Designing a minibinder against a lectin-like receptor, residue by residue

The most distinctive feature of this site is a phenylalanine held out on a loop of the target, a broad aromatic surface that a binder can cover with side chains of its own. The target is killer cell lectin-like receptor subfamily B member 1, a receptor found on natural killer cells and some T cells; the chain shown may be only one domain of it. The binder is a small protein of 72 residues whose two helices meet the target. Nothing here was measured: the structures and the binding outcomes alike are computational predictions.

Target sequence: MHWQQIRDKCLYFHESSKSWNDSPADCSTRESSLLLIQDGEELRLIQNLINKEGILFGIGLNFTLSEKSWKWVNGSFLNSKILPIFGDAKEDCCVYISKTQCISDYCAAENRWICQKELKPVRNKGIYSSN
Starting binder sequence: MATPAERARARRDLERFDRQERKAAELYRKYVALLEEEGADGEEFAYLGEQYVKFREYLDRKREELRRRYGL

In silico complex, binder last:
């Protein structure tokens, strides 16, 4: 299991391509949730971790038909100023990012995803080195 | 070999991608206006421009894949 740190959170990049609909449960099994992106700087930092262009990762953002809006899985609405999304904004669409893109596509589309969890109290506080 | 029904569905998807490309031009203008309102710097505009170009390339790849797979 490979976790990468960004700011105050750790990210897991799921490497198998499956439906976005499987991703919340997968992240839950890892004591985590789908990625939430707080601002443009965080988006750029995360995209820099993606090594290969063209690979899409689902994040914790999908279209909510009853509210006709993009909504994070934690219940907050997308601030459109921080995440431009190209693609259809309609029922059964989910948001995916790549190294250079942020797009929507059907939630049934098979892509990877990113889980996040809060950085726990520092396990390596006193900088520990081992050979 | 693709069936007539599979080809018809592929043609509808090709039309959907064409519509998405037209809507992307409108969305690009909207995001440019939002960045201008925020006083964004040139790097933010360049990033948005790259996203737009890459989305059009993504749509091109999707259309090419459908045409190849279904003989269109």
């Amino acid at each position: 299991m490979h976790w990468q740190q960004i700011r105050d959170k750790c990210l897991y990049f799921h490497e198998s391509s499956k439906s976005w609909n499987d991703s919340p449960a997968d992240c839950s099994t890892r004591e985590s949730s789908l990625l939430l992106i707080q601002d443009g700087e965080e988006l750029r930092l995360i995209q820099n971790l993606i090594n290969k262009e063209g690979i899409l990762f689902g994040i914790g953002l999908n279209f909510t038909l009853s509210e006709k809006s993009w909504k994070w899985v934690n219940g907050s609405f997308l601030n459109s100023k921080i995440l431009p999304i190209f693609g259809d904004a309609k029922e059964d669409c989910c948001v995916y990012i790549s190294k250079t893109q942020c797009i929507s596509d059907y939630c049934a589309a098979e892509n990877r995803w990113i889980c996040q969890k809060e950085l726990k109290p520092v396990r390596n506080k006193g900088i520990y080195s081992s050979n | 070999m693709a069936t007539p029904a599979e080809r018809a569905r592929a043609r509808r998807d090709l039309e959907r991608f064409d519509r998405q490309e037209r809507k992307a031009a409108e969305l690009y203008r909207k995001y440019v206006a939002l960045l201008e309102e925020e006083g964004a710097d040139g790097e933010e505009f360049a990033y948005l421009g790259e996203q737009y170009v890459k989305f059009r390339e993504y749509l091109d790849r999707k259309r090419e894949e459908l045409r190849r797979r279904y003989g269109l």

That phenylalanine is the target's F86. Beside it on the loop lie P84, I85, G87 and the acidic D88. Strand residues Q101, C102, I103, D105 and Y106 lie nearby, and K81, L43, R44 and Q47 come from helices.

In the starting model, the binder's A24 and L27 on helix 1 and L48, Q51, Y52 and F55 on helix 2 all packed against F86. Around them, Y31 lay on P84, Q20 hydrogen-bonded to D88, E38 paired with K81, R16 packed on Y106, Y47 hydrogen-bonded to Q47, Y58 reached I103 and D105, and K54 met Q101. This was the first baseline.

1. The first design carried L to R at position 48, on helix 2. With this substitution, the binder's engagement with the target was predicted to be badly impaired. L48 had packed on the target's P84 and F86, whereas R48 only grazed P84. The binder's R16 gained a salt bridge with D88, which evidently did not make up for it. The likely reason is that a charged side chain is a poor replacement for a greasy one against a proline and a phenylalanine. The baseline stayed as it was.

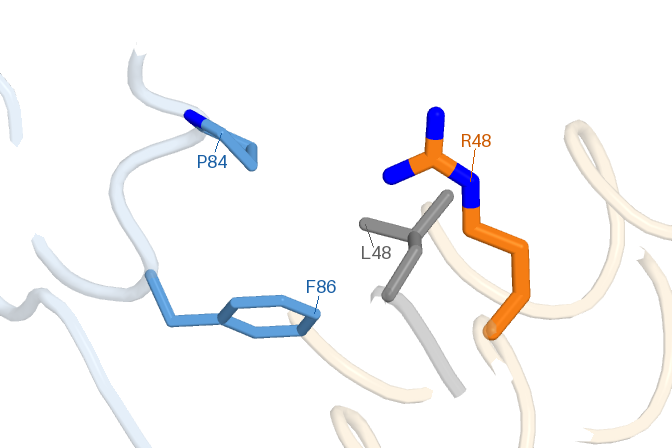
L48R in close-up, with the old side chain gray, the new one orange, and the target's P84 and F86 blue. In every panel, a dashed line is a polar contact in that particular model; only those that persist from model to model count as bonds in the text.

2. Two substitutions on helix 1 came together: R to Q at position 16 and L to E at position 27. The prediction was a worse binder. R16 had packed on the target's Y106, while Q16 hydrogen-bonded to D88 instead. L27 had packed on F86, and E27 scarcely met it. A negative charge is probably less at home than leucine beside an aromatic ring, but the pair was only tested jointly, so the loss cannot be assigned to either. Neither substitution was kept.

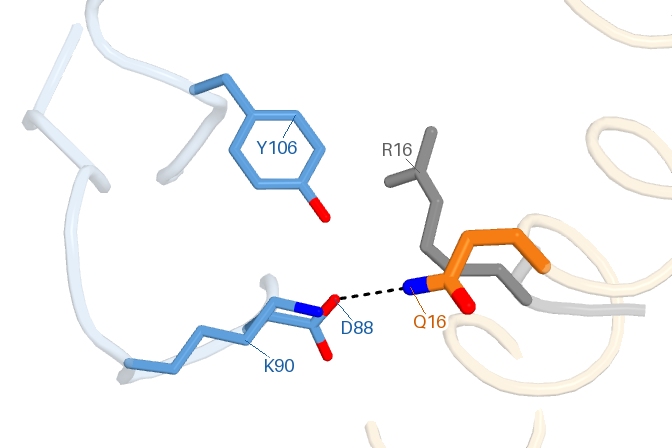
R16Q in close-up, with the target's D88, K90 and Y106.

3. Next came Q to M at position 51, on helix 2. Compared with the baseline, the predicted binding outcome was a gain. Q51 had packed on the target's F86; M51 packed on P84, and the neighboring K54 of the binder now also touched T100. Methionine is flexible and largely nonpolar, which probably suits a proline surface better than glutamine's polar amide does. M51 was carried forward into the new baseline.

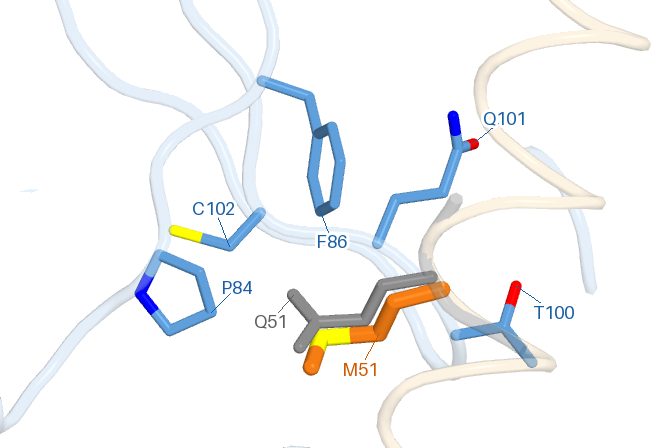
Q51M in close-up, with the target's P84, F86, T100, Q101 and C102.

4. This design changed Y to L at position 52, on helix 2. My read of the prediction is that it made no real difference. Y52 had packed on the target's F86, and the smaller L52 hardly reached it. Other binder side chains still covered F86, which may be why losing this one contact cost so little. The baseline kept Y52.

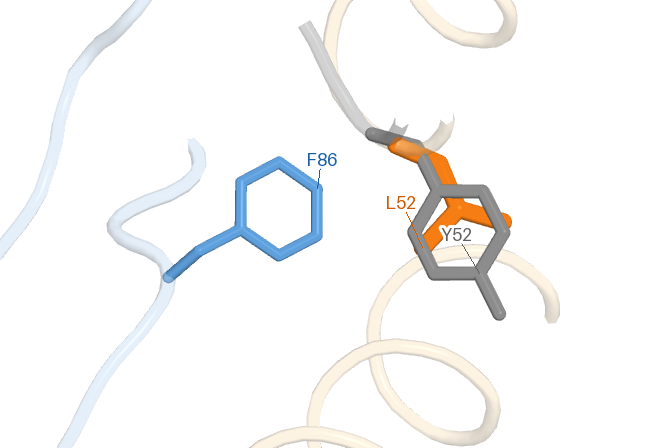
Y52L in close-up, with the target's F86.

5. Two substitutions were made at once: A to P at position 2, in the loop before helix 1, and K to E at position 23, on helix 1. Together they were predicted to be an improvement. The contacts do not explain it. Position 2 touched nothing on the target before or after. K23 had no steady contact either, and E23 came near D88, a like charge that would be expected to repel. R19 of the binder also now sat near the target's K90, another pair of like charges. The credit belongs to the pair, and both substitutions joined the baseline.

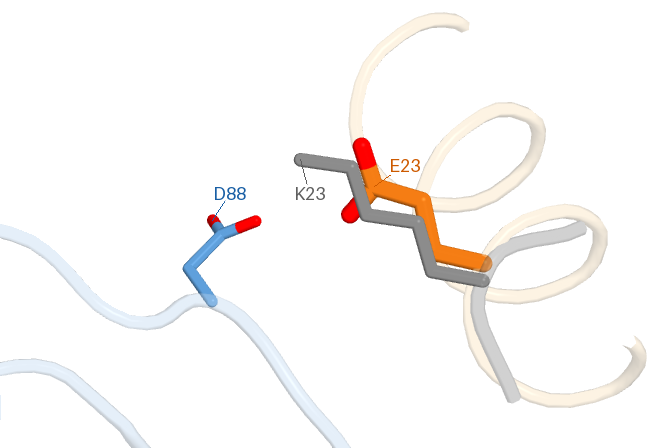
K23E in close-up, with the target's D88.

6. Here A became P at position 25, within helix 1. With it installed, the binder was predicted to be superior to the baseline. Neither A25 nor P25 touched the target, but the contacts around them shifted. R16 formed a salt bridge with D105, Y28 packed on F86, and the side chain of Y31 hydrogen-bonded to the backbone of I85, while A24 lost its packing on F86. Proline fits poorly inside a helix, so it may have altered helix 1 enough to bring these neighbors into place. P25 was kept.

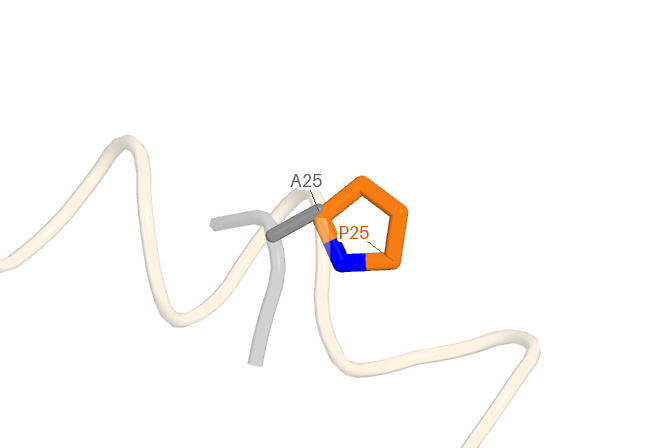
A25P in close-up; no target residue is close enough to be drawn.

7. The substitution was K to H at position 54, on helix 2. Engagement with the target was predicted to be preserved. In the current baseline K54 made a salt bridge with the target's E53, packed on T100 and Q101, and hydrogen-bonded to Q101 through its own backbone. H54 lost the salt bridge and kept the rest. The contacts it retained were probably the ones that mattered more. The baseline kept K54.

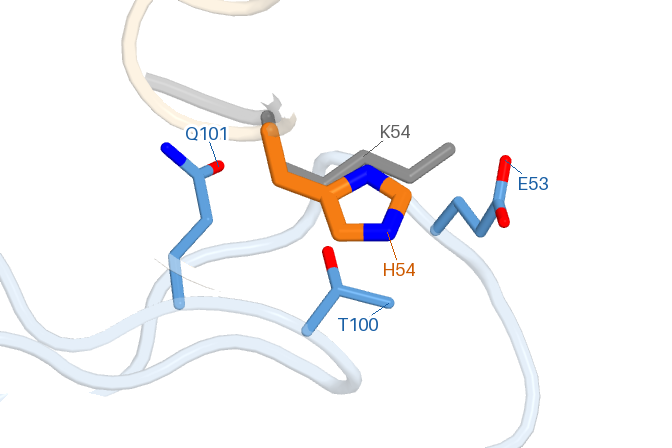
K54H in close-up, with the target's E53, T100 and Q101.

8. Two helix 1 substitutions were combined, Q to P at position 20 and L to M at position 34. The prediction was a much worse binder. Q20 had packed on the target's D88 and hydrogen-bonded to it, and P20 made no steady contact. L34 had only grazed S80, and M34 did not touch it. The whole binder was also placed differently on the target. Proline can disrupt a helix, which may have contributed, but the pair was never separated. The baseline was unchanged.

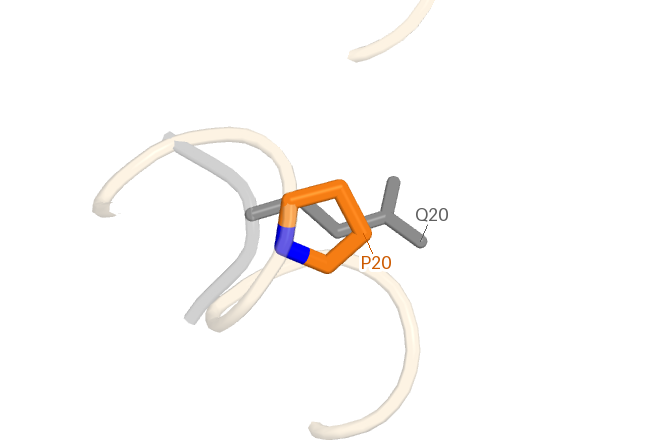
Q20P in close-up, with the old binder laid onto the new pose; no target residue is close enough to be drawn.

9. Two helix 2 substitutions were paired, Y to M at position 47 and E to K at position 65. Measured against the baseline, the predicted binding outcome was a loss. Y47 had packed on the target's L43 and R44 and hydrogen-bonded to Q47; M47 made no steady contact, and the binder settled in a different position. Position 65 touched nothing in either version. Methionine has no hydroxyl to replace tyrosine's hydrogen bond, a plausible part of the loss, though E65K came with it. Neither was kept.

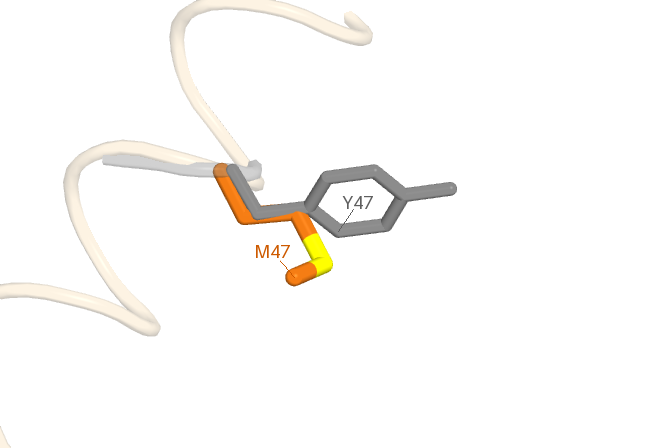
Y47M in close-up, with the old binder laid onto the new pose; no target residue is close enough to be drawn.

10. This design put R in place of E at position 38, on helix 1. My read of the prediction is no real difference. E38 had packed on the target's K81. R38 still packed there, and its side chain hydrogen-bonded to the backbone of K81. That new bond may have offset the cost of placing two positive charges near each other. The baseline kept E38.

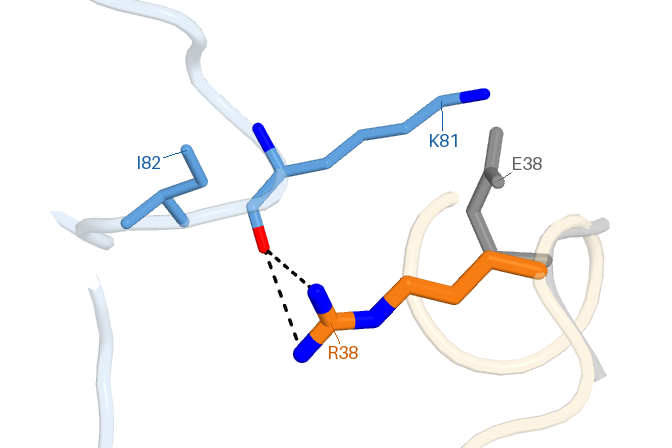
E38R in close-up, with the target's K81 and I82.

11. Two helix 2 substitutions came together, E to P at position 44 and Y to L at position 47. They were predicted to be a severe setback. Position 44 had no steady contact before or after. Y47 gave up its packing on L43 and R44 and its hydrogen bond to the target's Q47, and L47 made nothing in their place, in a model where the binder sat differently. Leucine cannot form that hydrogen bond, but the proline may have been equally to blame. The baseline stayed put.

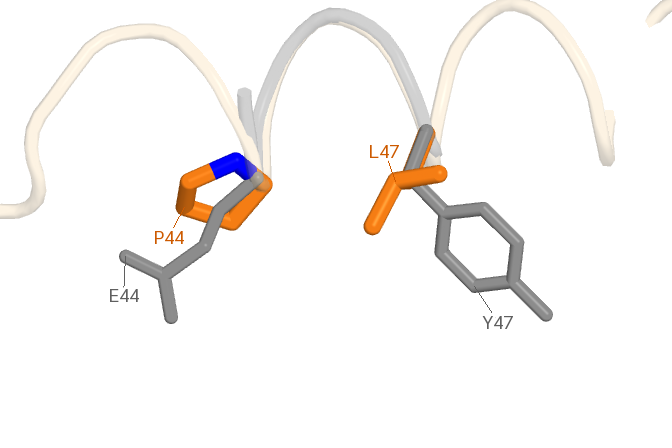
Y47L and E44P in close-up, with the old binder laid onto the new pose; no target residue is close enough to be drawn.

12. On helix 1, R became I at position 19 and Y became F at position 31. With both installed, the binder was predicted to be far inferior. R19 had formed a salt bridge with the target's D88, despite lying near K90, and I19 made no steady contact. Y31 had packed on P84 and I85 and hydrogen-bonded to the backbone of I85; F31 kept none of this, and the binder's placement changed. Isoleucine cannot pair with an acid and phenylalanine lacks the hydroxyl, so either loss could have contributed. Neither was carried forward.

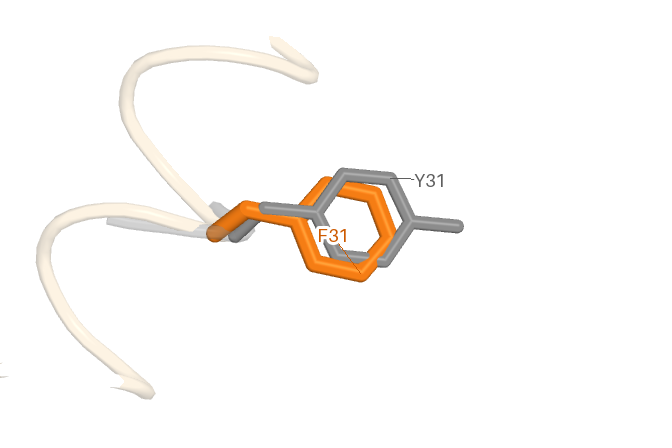
Y31F in close-up, with the old binder laid onto the new pose; no target residue is close enough to be drawn.

13. This design joined Y to R at position 31, on helix 1, with Y to F at position 47, on helix 2. The binder's engagement with the target was predicted to be strongly impaired. R31 kept its packing on P84 and its hydrogen bond to the backbone of I85, but no longer packed on I85. F47 packed on L43 and P84, without the contact to R44 or the hydrogen bond to Q47. Y28 of the binder also came away from F86. Each substitution gave up something tyrosine offers, a ring in one case and a hydroxyl in the other, and their shares cannot be separated. The baseline kept both tyrosines.

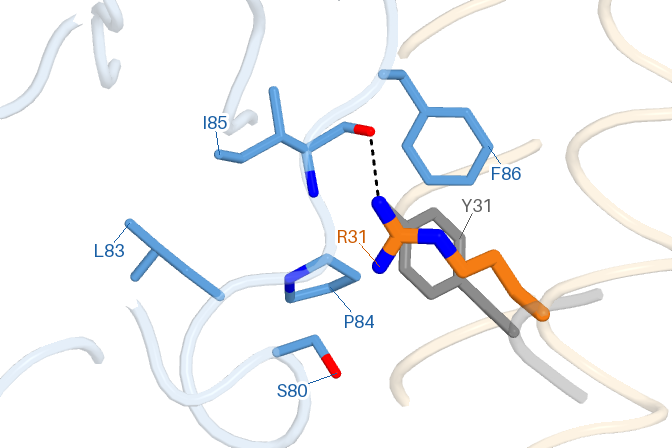
Y31R in close-up, with the target's S80, L83, P84, I85 and F86.

14. Position 54 on helix 2 changed again, this time from K to L. The prediction was a much worse binder. K54's salt bridge with E53, its packing on T100 and Q101 and its backbone hydrogen bond to Q101 all disappeared. L54 packed on F86 instead, with the whole binder repositioned. Leucine is nonpolar and probably a poor match for this polar edge of the site, where histidine had been tolerated. K54 remained in the baseline.

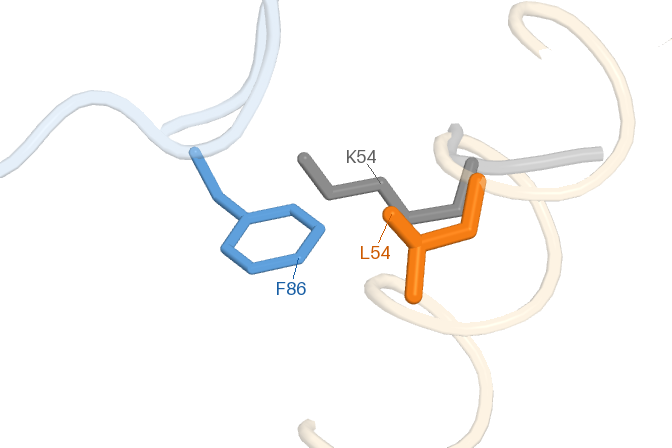
K54L in close-up, with the old binder laid onto the new pose and the target's F86.

15. The substitution was Y to F at position 28, on helix 1. Against the baseline, the predicted binding outcome was a wash. Y28 had packed on the target's F86, and F28 did the same. The two side chains share an aromatic ring and differ by a hydroxyl that had no recorded partner on the target, which probably explains the tie. The baseline kept Y28.

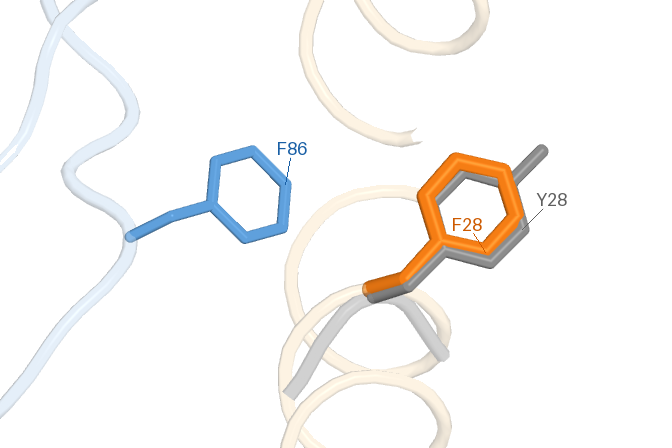
Y28F in close-up, with the target's F86.

16. Two substitutions were combined, Y to Q at position 31, on helix 1, and M to Q at position 51, on helix 2. My read of the prediction is a loss in affinity. Q31 kept its packing on P84 and its hydrogen bond to the backbone of I85, but not its packing on I85. M51 had packed on P84, F86 and C102; Q51 kept only F86 and hydrogen-bonded to the backbone of T100. Elsewhere the binder gained a salt bridge from E44 to K81 and a hydrogen bond from R61 to Q101, and Y47 exchanged R44 for P84. The new polar contacts apparently did not repay the lost nonpolar packing. The baseline stood.

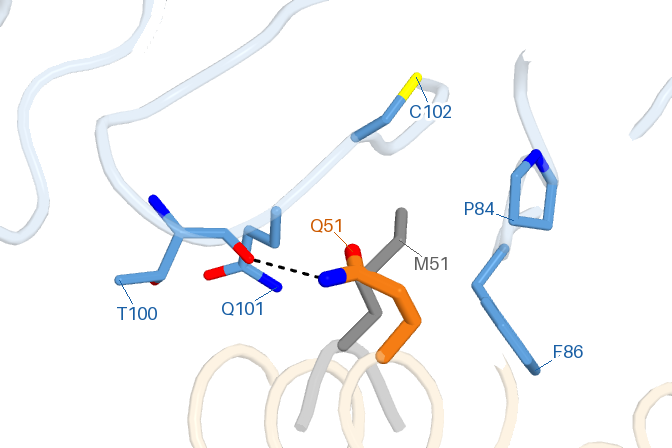
M51Q in close-up, with the target's P84, F86, T100, Q101 and C102.

17. This design changed E to K at position 50, on helix 2. It was predicted to be neither an improvement nor a setback. E50 had only brushed the target's T100, while K50 packed on it. One added contact at a small polar residue was probably worth little. The baseline kept E50.

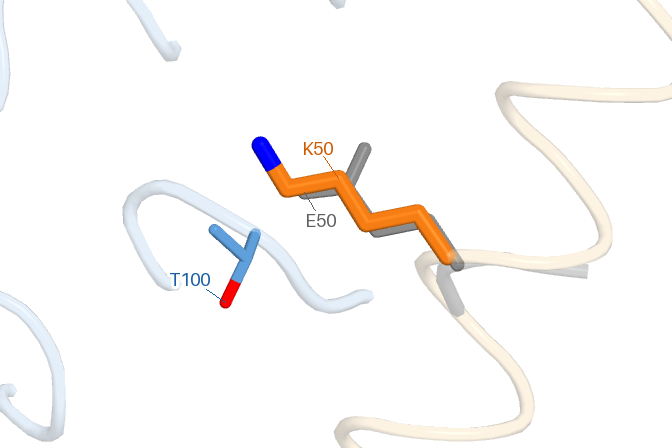
E50K in close-up, with the target's T100.

The best design overall was therefore the baseline that carried Q51M, A2P, K23E and A25P. It was predicted to be a far better binder than the starting design.

Best binder sequence: MPTPAERARARRDLERFDRQEREAPELYRKYVALLEEEGADGEEFAYLGEMYVKFREYLDRKREELRRRYGL

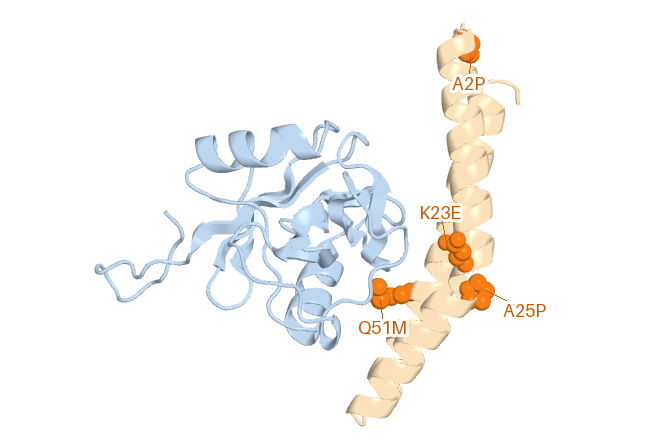
The whole complex, target pale blue and binder pale orange, with the side chains that differ from the start as orange spheres.

What the predictions favor for this target is, first, a nonpolar and aromatic cover over F86 and P84. Position 48 wants leucine and not arginine, the clearest single lesson here. Position 51 favors methionine over glutamine. Position 28 accepts tyrosine or phenylalanine, and position 52 tolerates tyrosine or leucine. L27 and F55 complete this cover; glutamate at 27 appeared only in a losing pair, and F55 was never varied.

Around that center, the binder needs polar groups in particular places. Tyrosine is the safest choice at positions 31 and 47, where it combines packing with a hydrogen bond. Every replacement there was predicted to lose, though always alongside another substitution. Position 54 accepts lysine or histidine next to T100 and Q101, but not leucine. R16, R19 and Q20 suit the acidic D88 and D105, again with the doubt that their replacements were tested only in pairs. Positions 38 and 50 tolerated either charge.

The things to avoid are a charge at position 48 and a purely nonpolar side chain at 54. Proline needs care: it helped at position 25 without touching the target, but at 20 and 44 it appeared only in pairs predicted to do much worse. The gain from A2P with K23E remains unexplained by contacts, so it is better treated as a result of this binder than as a rule for the site.